Side-chain replacements in a minibinder against a Vagococcus arginine repressor

Target, the Vagococcus arginine repressor: MKKTNRQALIKQLILQHDIETQDELIELLEDQGVKATQATVSRDIRELSVVKTRAKNGNVKYTIFTQSAVSDEEKLKESVRDSVIKIQQVQFVNVVHTTLGTANVVAAVIDELNYPEIAGTLAGADTIVIFSPDEQAAKKMNQLIADSIV

Starting minibinder, 67 residues: SARLSFERLMAIIRRLKDRASPAQLESVAEIGLRVVRAAAERYGEPEEEFQEFVRQVREQLAEIEAQ

Here is the predicted structure of the unmutated complex.
Amino acid sequence: MKKTNRQALIKQLILQHDIETQDELIELLEDQGVKATQATVSRDIRELSVVKTRAKNGNVKYTIFTQSAVSDEEKLKESVRDSVIKIQQVQFVNVVHTTLGTANVVAAVIDELNYPEIAGTLAGADTIVIFSPDEQAAKKMNQLIADSIV
Amino acid sequence: SARLSFERLMAIIRRLKDRASPAQLESVAEIGLRVVRAAAERYGEPEEEFQEFVRQVREQLAEIEAQ
Repeated sequence: MKKTNRQALIKQLILQHDIETQDELIELLEDQGVKATQATVSRDIRELSVVKTRAKNGNVKYTIFTQSAVSDEEKLKESVRDSVIKIQQVQFVNVVHTTLGTANVVAAVIDELNYPEIAGTLAGADTIVIFSPDEQAAKKMNQLIADSIV
Repeated sequence: SARLSFERLMAIIRRLKDRASPAQLESVAEIGLRVVRAAAERYGEPEEEFQEFVRQVREQLAEIEAQ
């Protein structure tokens, strides 16, 4: 089986199952008609950026780590830390107060991250208005941004 | 510029039209137009242009309610 096809199957199995060990992954591959050695699977795991994380039930499982998601979270934390003074929720809206002249930069970072909890932003010189579709979405965004304020 | 803020407000209203109540859309428009006005004042833009933005936002809201 081609490496690309094997790796696609590994991704699919990790998404469909709570897999805790390489032996479990090898067994699931064999169930699909794919024979792979531990050495082969270990290289595939490394190449796919698969890591172990803690699931909600407390067990450790394989997940796929995406570099883009980590970079995006770090971009938000850094932008907030550098420029955001405070955030206040008003119903389905968050009002963000920034240092003078930085509101547009912070708003652009927020827009780039494409949060489903955000319909859009408007920025003045030192203030951002974040529109969410409902109060629960706004509360989630308030907590996320507030946690990044220094 | 005030036009950029206005265009963003129009896009926000459009993204919310199926997810927000008519009262919420009016609140979005009111809050958003305050930001647009502040931008127009900051850049010294004519009041007539701002009033045209207000008219277009109100027309968009009316069109959404007619659907």

The site on the target centered on strand residues Ala119 to Ala123, Val129 and Phe131, a largely nonpolar surface. Around it lay loop residues including Phe92, Gly124, Ala125, Pro133 and Asp134, and the helical residues Asn104 and Asp111. The binder faced it with its first two helices. All structures and binding outcomes here were computed from models of the complex, and none was measured. Each design was compared with the baseline, the best sequence up to that point.

The first design changed binder isoleucine 12 to leucine. Ile12, in helix 1, had rested on target Gly120, Leu122 and Phe131. Predicted affinity fell sharply, and the complex could not be modeled with confidence. The two side chains are isomers, so the position of the branch probably mattered.

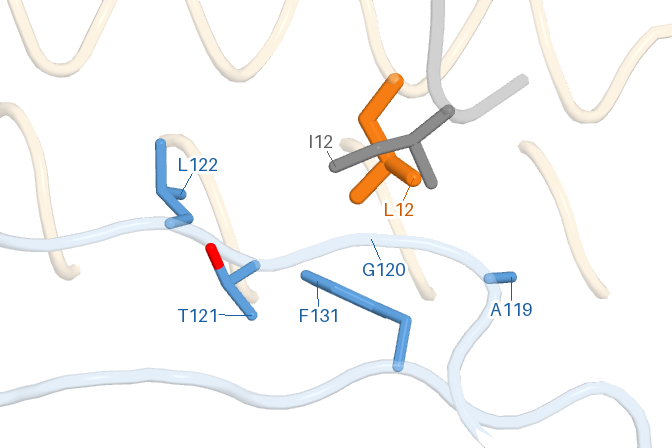
Isoleucine 12 to leucine near target Gly120, Leu122 and Phe131, with the old side chain gray, the new one orange and target residues blue. In every panel, a dashed line is a polar contact in that particular model; the description keeps to bonds found in a majority of the models.

The next design combined arginine 15 to leucine with isoleucine 31 to alanine. Arg15 had hydrogen-bonded to the backbone of target Ala119, while Ile31, in helix 2, lay against target Val129 and Phe131. The pair was predicted to be very harmful, and no reliable pose emerged. Either the missing hydrogen-bond donor or the lost nonpolar bulk could have been responsible.

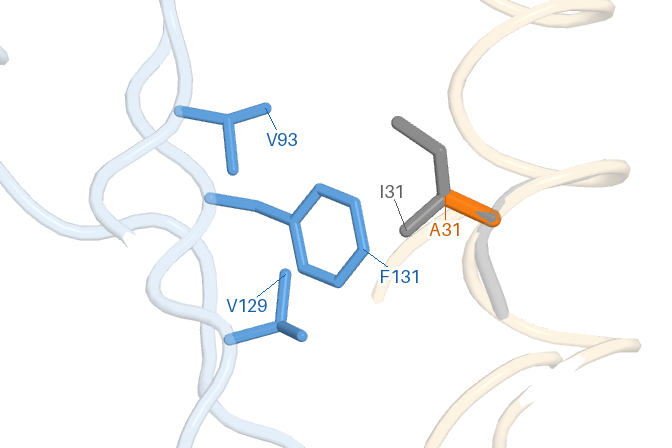
Isoleucine 31 to alanine, laid onto the earlier pose, with target Val93, Val129 and Phe131.

Glycine 32 to tyrosine came together with valine 35 to alanine, both in helix 2. Gly32 had only grazed target Leu122 and Phe131, and Val35 had leaned on Leu122. Predicted affinity dropped steeply, leaving the binder's placement uncertain. The tyrosine ring may have crowded the interface, or alanine may have left a gap; the effects were not separated.

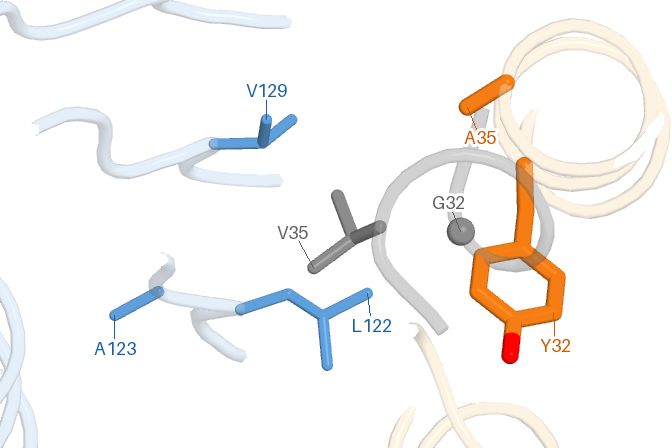
Glycine 32 to tyrosine and valine 35 to alanine beside target Leu122, Ala123 and Val129.

In the loop between these helices, arginine 19 to glutamine altered a residue that just brushed target Pro133. This was predicted to be harmful, and the model gave no dependable pose. So faint a contact did not explain the loss, though the missing positive charge might have contributed.

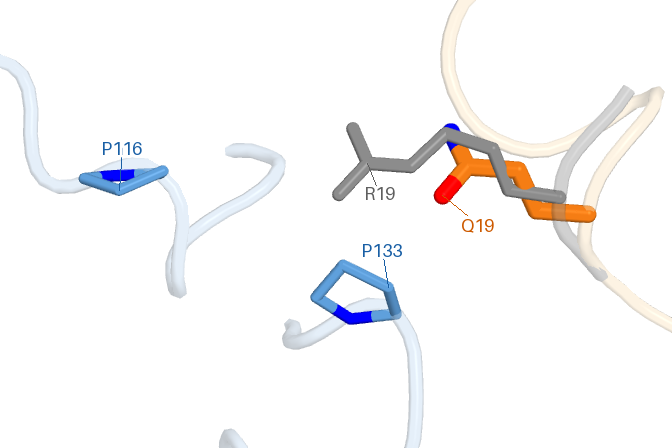
Arginine 19 to glutamine near target Pro116 and Pro133.

Leucine 16 to glutamate put a charge in helix 1 where the binder had covered target Ala119 and Pro133. A large fall in predicted affinity followed, with no trustworthy arrangement of the chains. Burying a carboxylate against nonpolar groups would probably be costly.

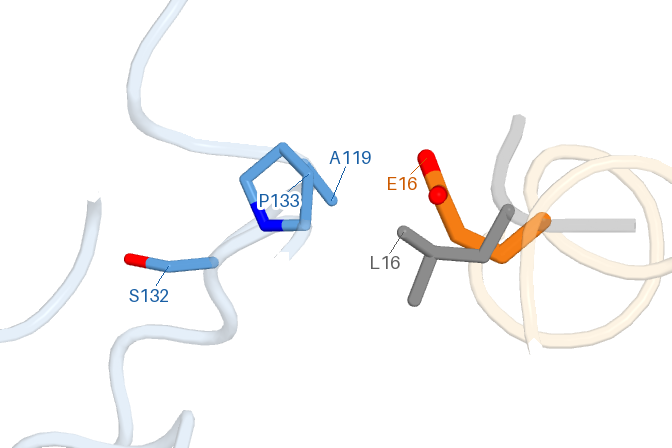
Leucine 16 to glutamate with target Ala119, Ser132 and Pro133.

Leucine 16 to valine set a smaller nonpolar residue against the same Ala119 and Pro133. It too was predicted to be very harmful and left the pose unresolved. Taken with the glutamate result, this suggested that the position needed leucine's reach and shape as well as its hydrophobicity.

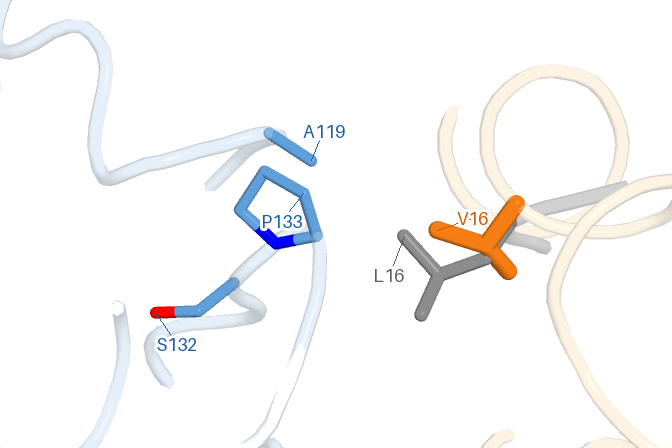
Leucine 16 to valine with target Ala119, Ser132 and Pro133.

Arginine 19 to glycine removed the loop side chain that had skimmed target Pro133. Predicted affinity fell. Gly19 made no lasting target contact, and binder Ile31 lost Phe131, although Arg15 gained packing on Ala119. Both replacements at position 19 removed a positive charge, a possible common cause, and glycine may also have loosened the loop.

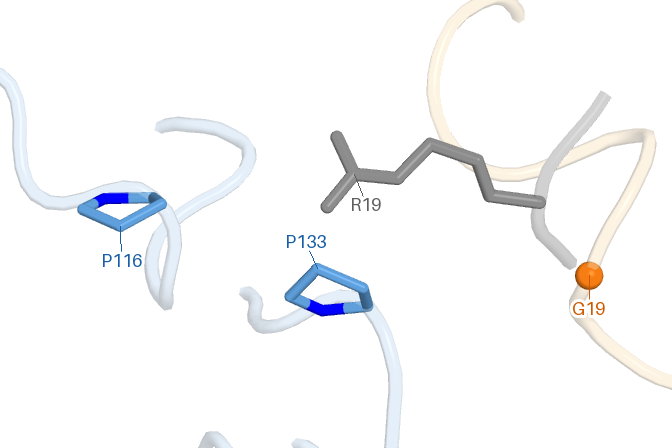
Arginine 19 to glycine near target Pro116 and Pro133.

Next came arginine 8 to methionine, in helix 1. Arg8 had formed a salt bridge with target Asp111, hydrogen-bonded to Thr121 and its backbone, and lain against Leu122. The replacement was predicted to be severely harmful, with no convincing complex. Methionine is long but lacks the charge and hydrogen-bond donors that probably anchored this end of the helix.

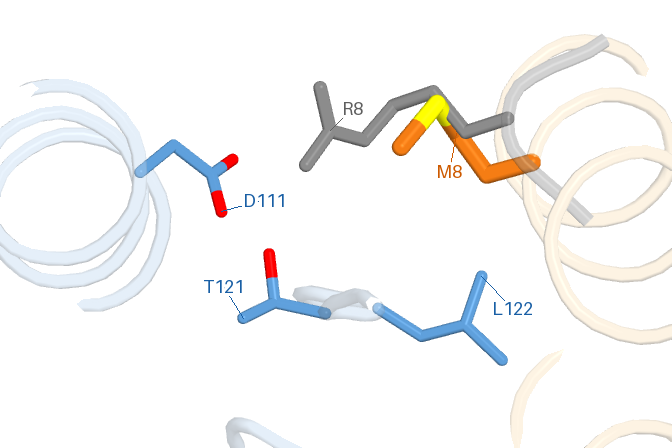
Arginine 8 to methionine with target Asp111, Thr121 and Leu122.

Its neighbor was changed from leucine 9 to glutamate. Leu9 had sat against target Leu122. Predicted affinity went down, and the binding geometry became uncertain. A charged group was likely a poor substitute in a contact between two leucines.

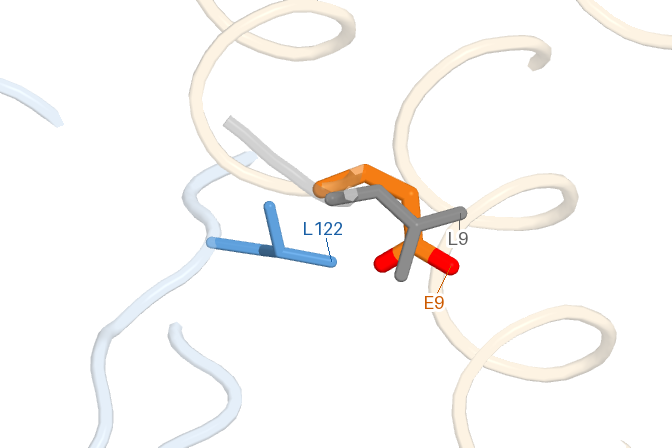
Leucine 9 to glutamate beside target Leu122.

Isoleucine 12 to valine shortened the side chain over target Gly120, Leu122 and Phe131 by one carbon. The prediction was harmful, though less so than for leucine, and the pose was again unreliable. Valine keeps isoleucine's branch near the backbone, so it may have retained part of the fit while leaving some space unfilled.

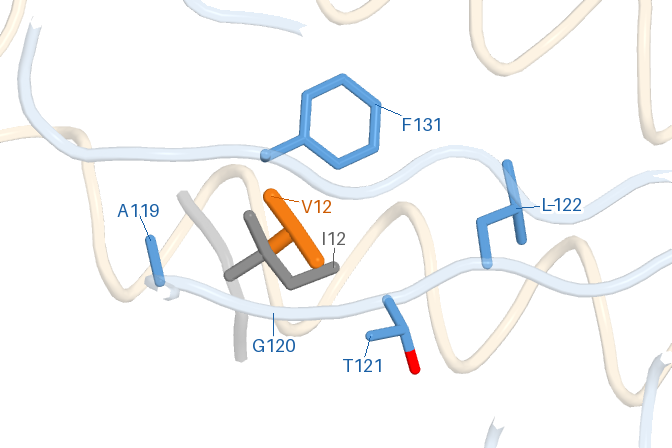
Isoleucine 12 to valine over target Ala119 to Leu122 and Phe131.

Further along helix 2, arginine 42 to methionine replaced a residue that touched target Ala125. Predicted affinity was essentially unchanged. Met42 made no persistent contact, which suggested that this peripheral interaction contributed little. Arg42 was retained.

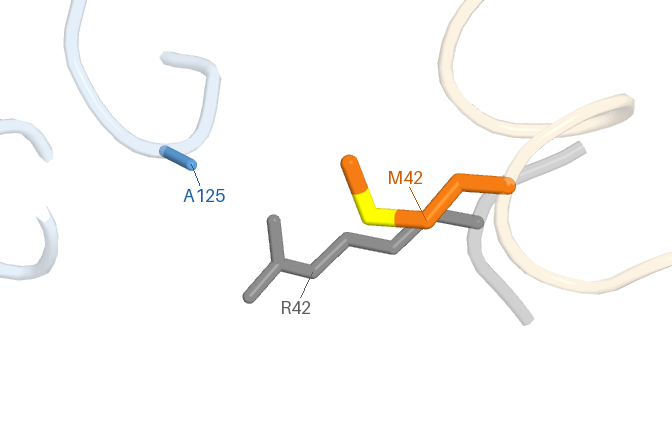
Arginine 42 to methionine near target Ala125.

Isoleucine 12 to glutamate placed an acid on the patch formed by target Gly120, Leu122 and Phe131. Predicted affinity fell a long way, and no credible pose was found. The carboxylate would presumably have lost its water without gaining a compensating charge, and it lacks isoleucine's shape.

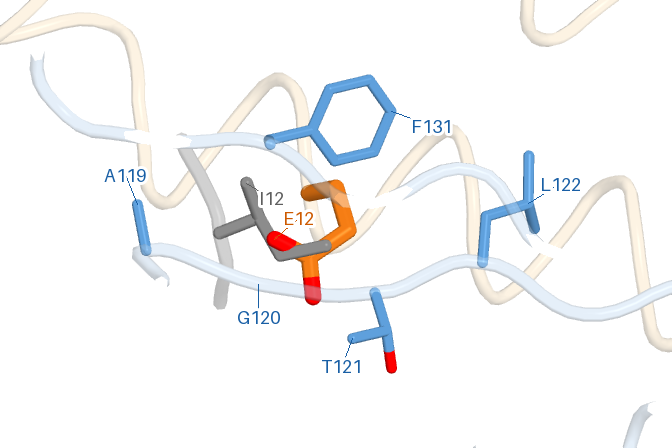
Isoleucine 12 to glutamate over target Ala119 to Leu122 and Phe131.

Valine 35 to isoleucine added a carbon to a residue in contact with target Leu122. This was predicted to be harmless, with no clear benefit. Ile35 reached Val129 as well as Leu122, and binder Ile12 picked up Ala119. The site apparently had room for the extra carbon but gained little from it, so the starting sequence remained the baseline.

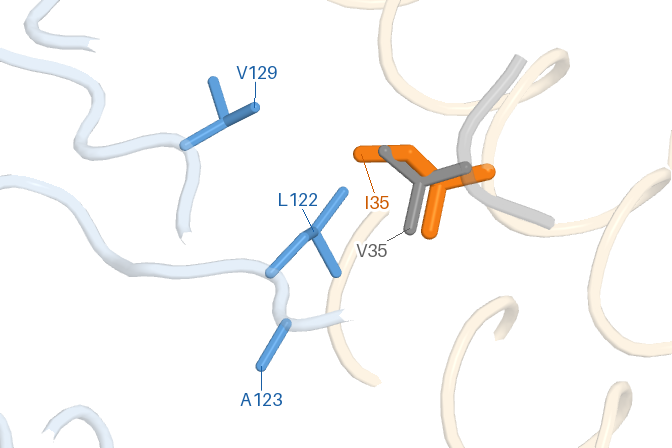
Valine 35 to isoleucine with target Leu122, Ala123 and Val129.

In the loop, alanine 20 to lysine lengthened a residue that had no stable contact with the target. Predicted affinity rose. Lys20 lay against target Phe92 and hydrogen-bonded to the backbone of Pro133. Lysine probably suited this edge because its hydrocarbon stem can cover a ring while its amine reaches a carbonyl. This design became the baseline.

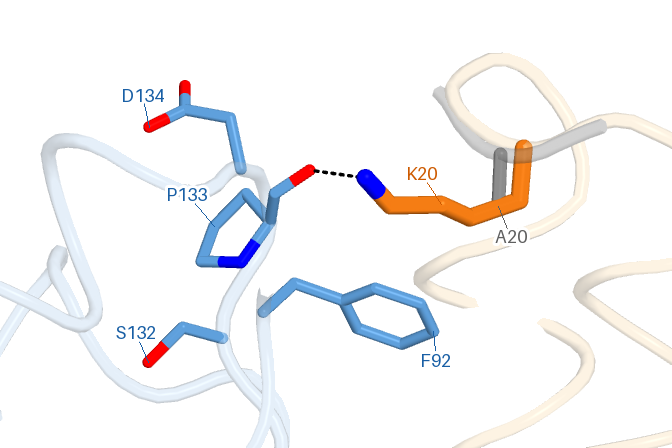
Alanine 20 to lysine with target Phe92, Pro133 and Asp134, the old binder laid onto the new pose.

With Lys20 in place, glutamine 24 to glutamate changed a helix 2 residue that now made only glancing contact with target Phe92. The replacement was predicted to be helpful. Glu24 settled against Phe92, and binder Arg19 formed a salt bridge with target Asp134. The benefit may have been partly indirect, with the new negative charge steadying the start of the helix and the adjoining loop. Glu24 joined the baseline.

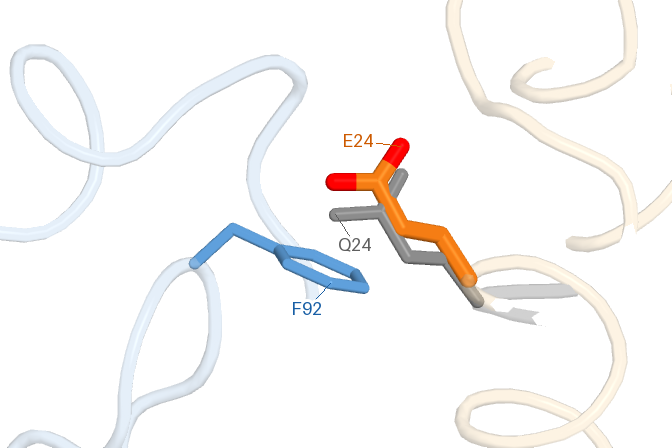
Glutamine 24 to glutamate beside target Phe92.

The following design paired serine 5 to glutamine, in helix 1, with alanine 39 to glutamate, in helix 2. Ser5 had scarcely reached target Leu122, and Ala39 had no consistent contact. Together they raised predicted affinity. Gln5 rested on Ala123 and hydrogen-bonded to its backbone, Glu39 met Gly124, and binder Ile12 gained contact with Thr121. The longer polar side chains probably extended the interface at its rim, but neither could be credited alone. Both were carried forward.

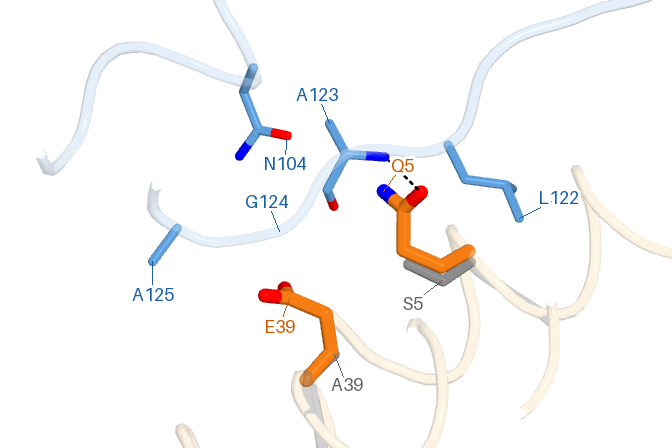
Serine 5 to glutamine and alanine 39 to glutamate with target Asn104 and Leu122 to Ala125.

Isoleucine 12 to leucine was then tried on this baseline, where Ile12 touched target Gly120, Thr121, Leu122 and Phe131. Once more, predicted affinity fell sharply. Leu12 kept Phe131 and reached Ala119 but lost Gly120, Thr121 and Leu122. That shift supported the inference that isoleucine's shape fitted this stretch of strand particularly well.

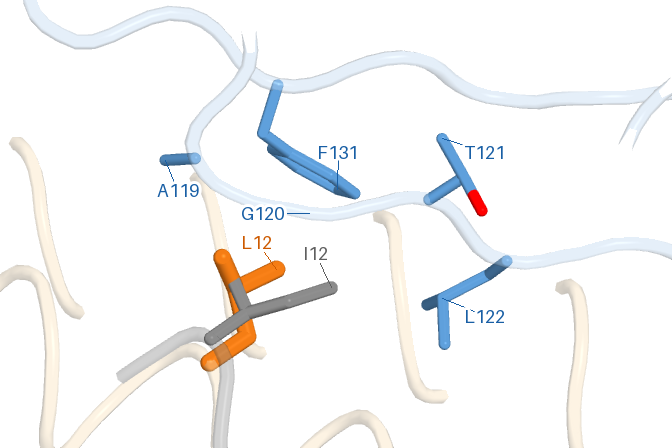
Isoleucine 12 to leucine in the updated binder, with target Ala119 to Leu122 and Phe131.

Valine 28 to arginine altered the helix 2 residue lying against target Phe92 and Phe131. It was predicted to be strongly harmful. Arg28 still touched both rings and hydrogen-bonded to the Pro133 backbone, while binder Ile12 gained Ala119 and Leu16 gained Pro133. However, Lys20 lost Phe92, Ile31 lost Val129, and Ile12 lost Thr121. The long, charged side chain probably disturbed its neighbors' packing and was costly to bury.

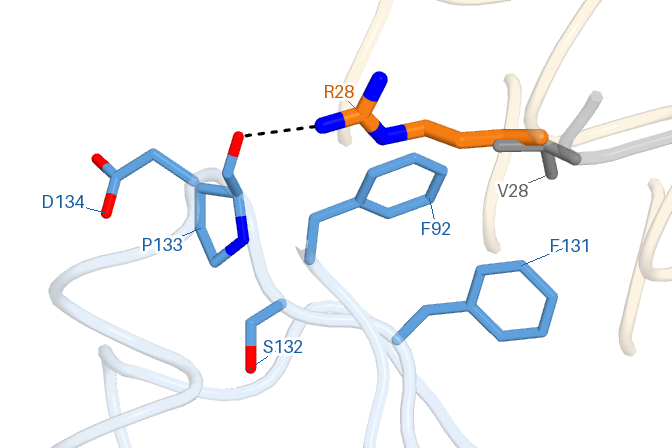
Valine 28 to arginine with target Phe92, Phe131 and Ser132 to Asp134.

The best design overall carried Gln5, Lys20, Glu24 and Glu39. Its predicted affinity was far above that of the start, and its interface was modeled with confidence. The Arg19 salt bridge was not among its final contacts.

Final minibinder: SARLQFERLMAIIRRLKDRKSPAELESVAEIGLRVVRAEAERYGEPEEEFQEFVRQVREQLAEIEAQ

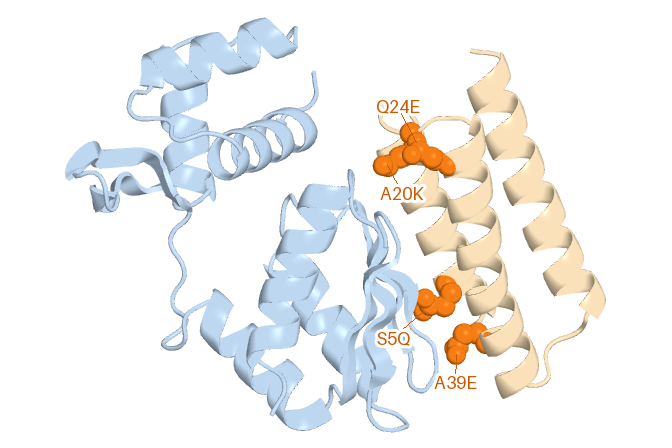
The final complex, with the target pale blue, the binder pale orange and side chains that differ from the start as orange spheres.

For this target, the predictions favored a closely fitted nonpolar center: binder Ile12 over target Gly120 to Leu122 and Phe131, Leu16 on Ala119, Leu9 on Leu122, and a compact Val28 against Phe92 and Phe131. Position 35 accepted valine or isoleucine. They also favored Arg8 for target Asp111 and Thr121, and arginine at position 19, whereas Arg42 appeared dispensable. Arg15, Ile31 and Gly32 seemed prudent to keep, although they were changed only in pairs. At the rim, the models preferred long polar side chains: Lys20 and Glu24 by Phe92, and Gln5 with Glu39 by Ala123 and Gly124. They disfavored charge in the nonpolar center, removal of the Arg8 polar contacts, and even conservative changes of shape at positions 12 and 16.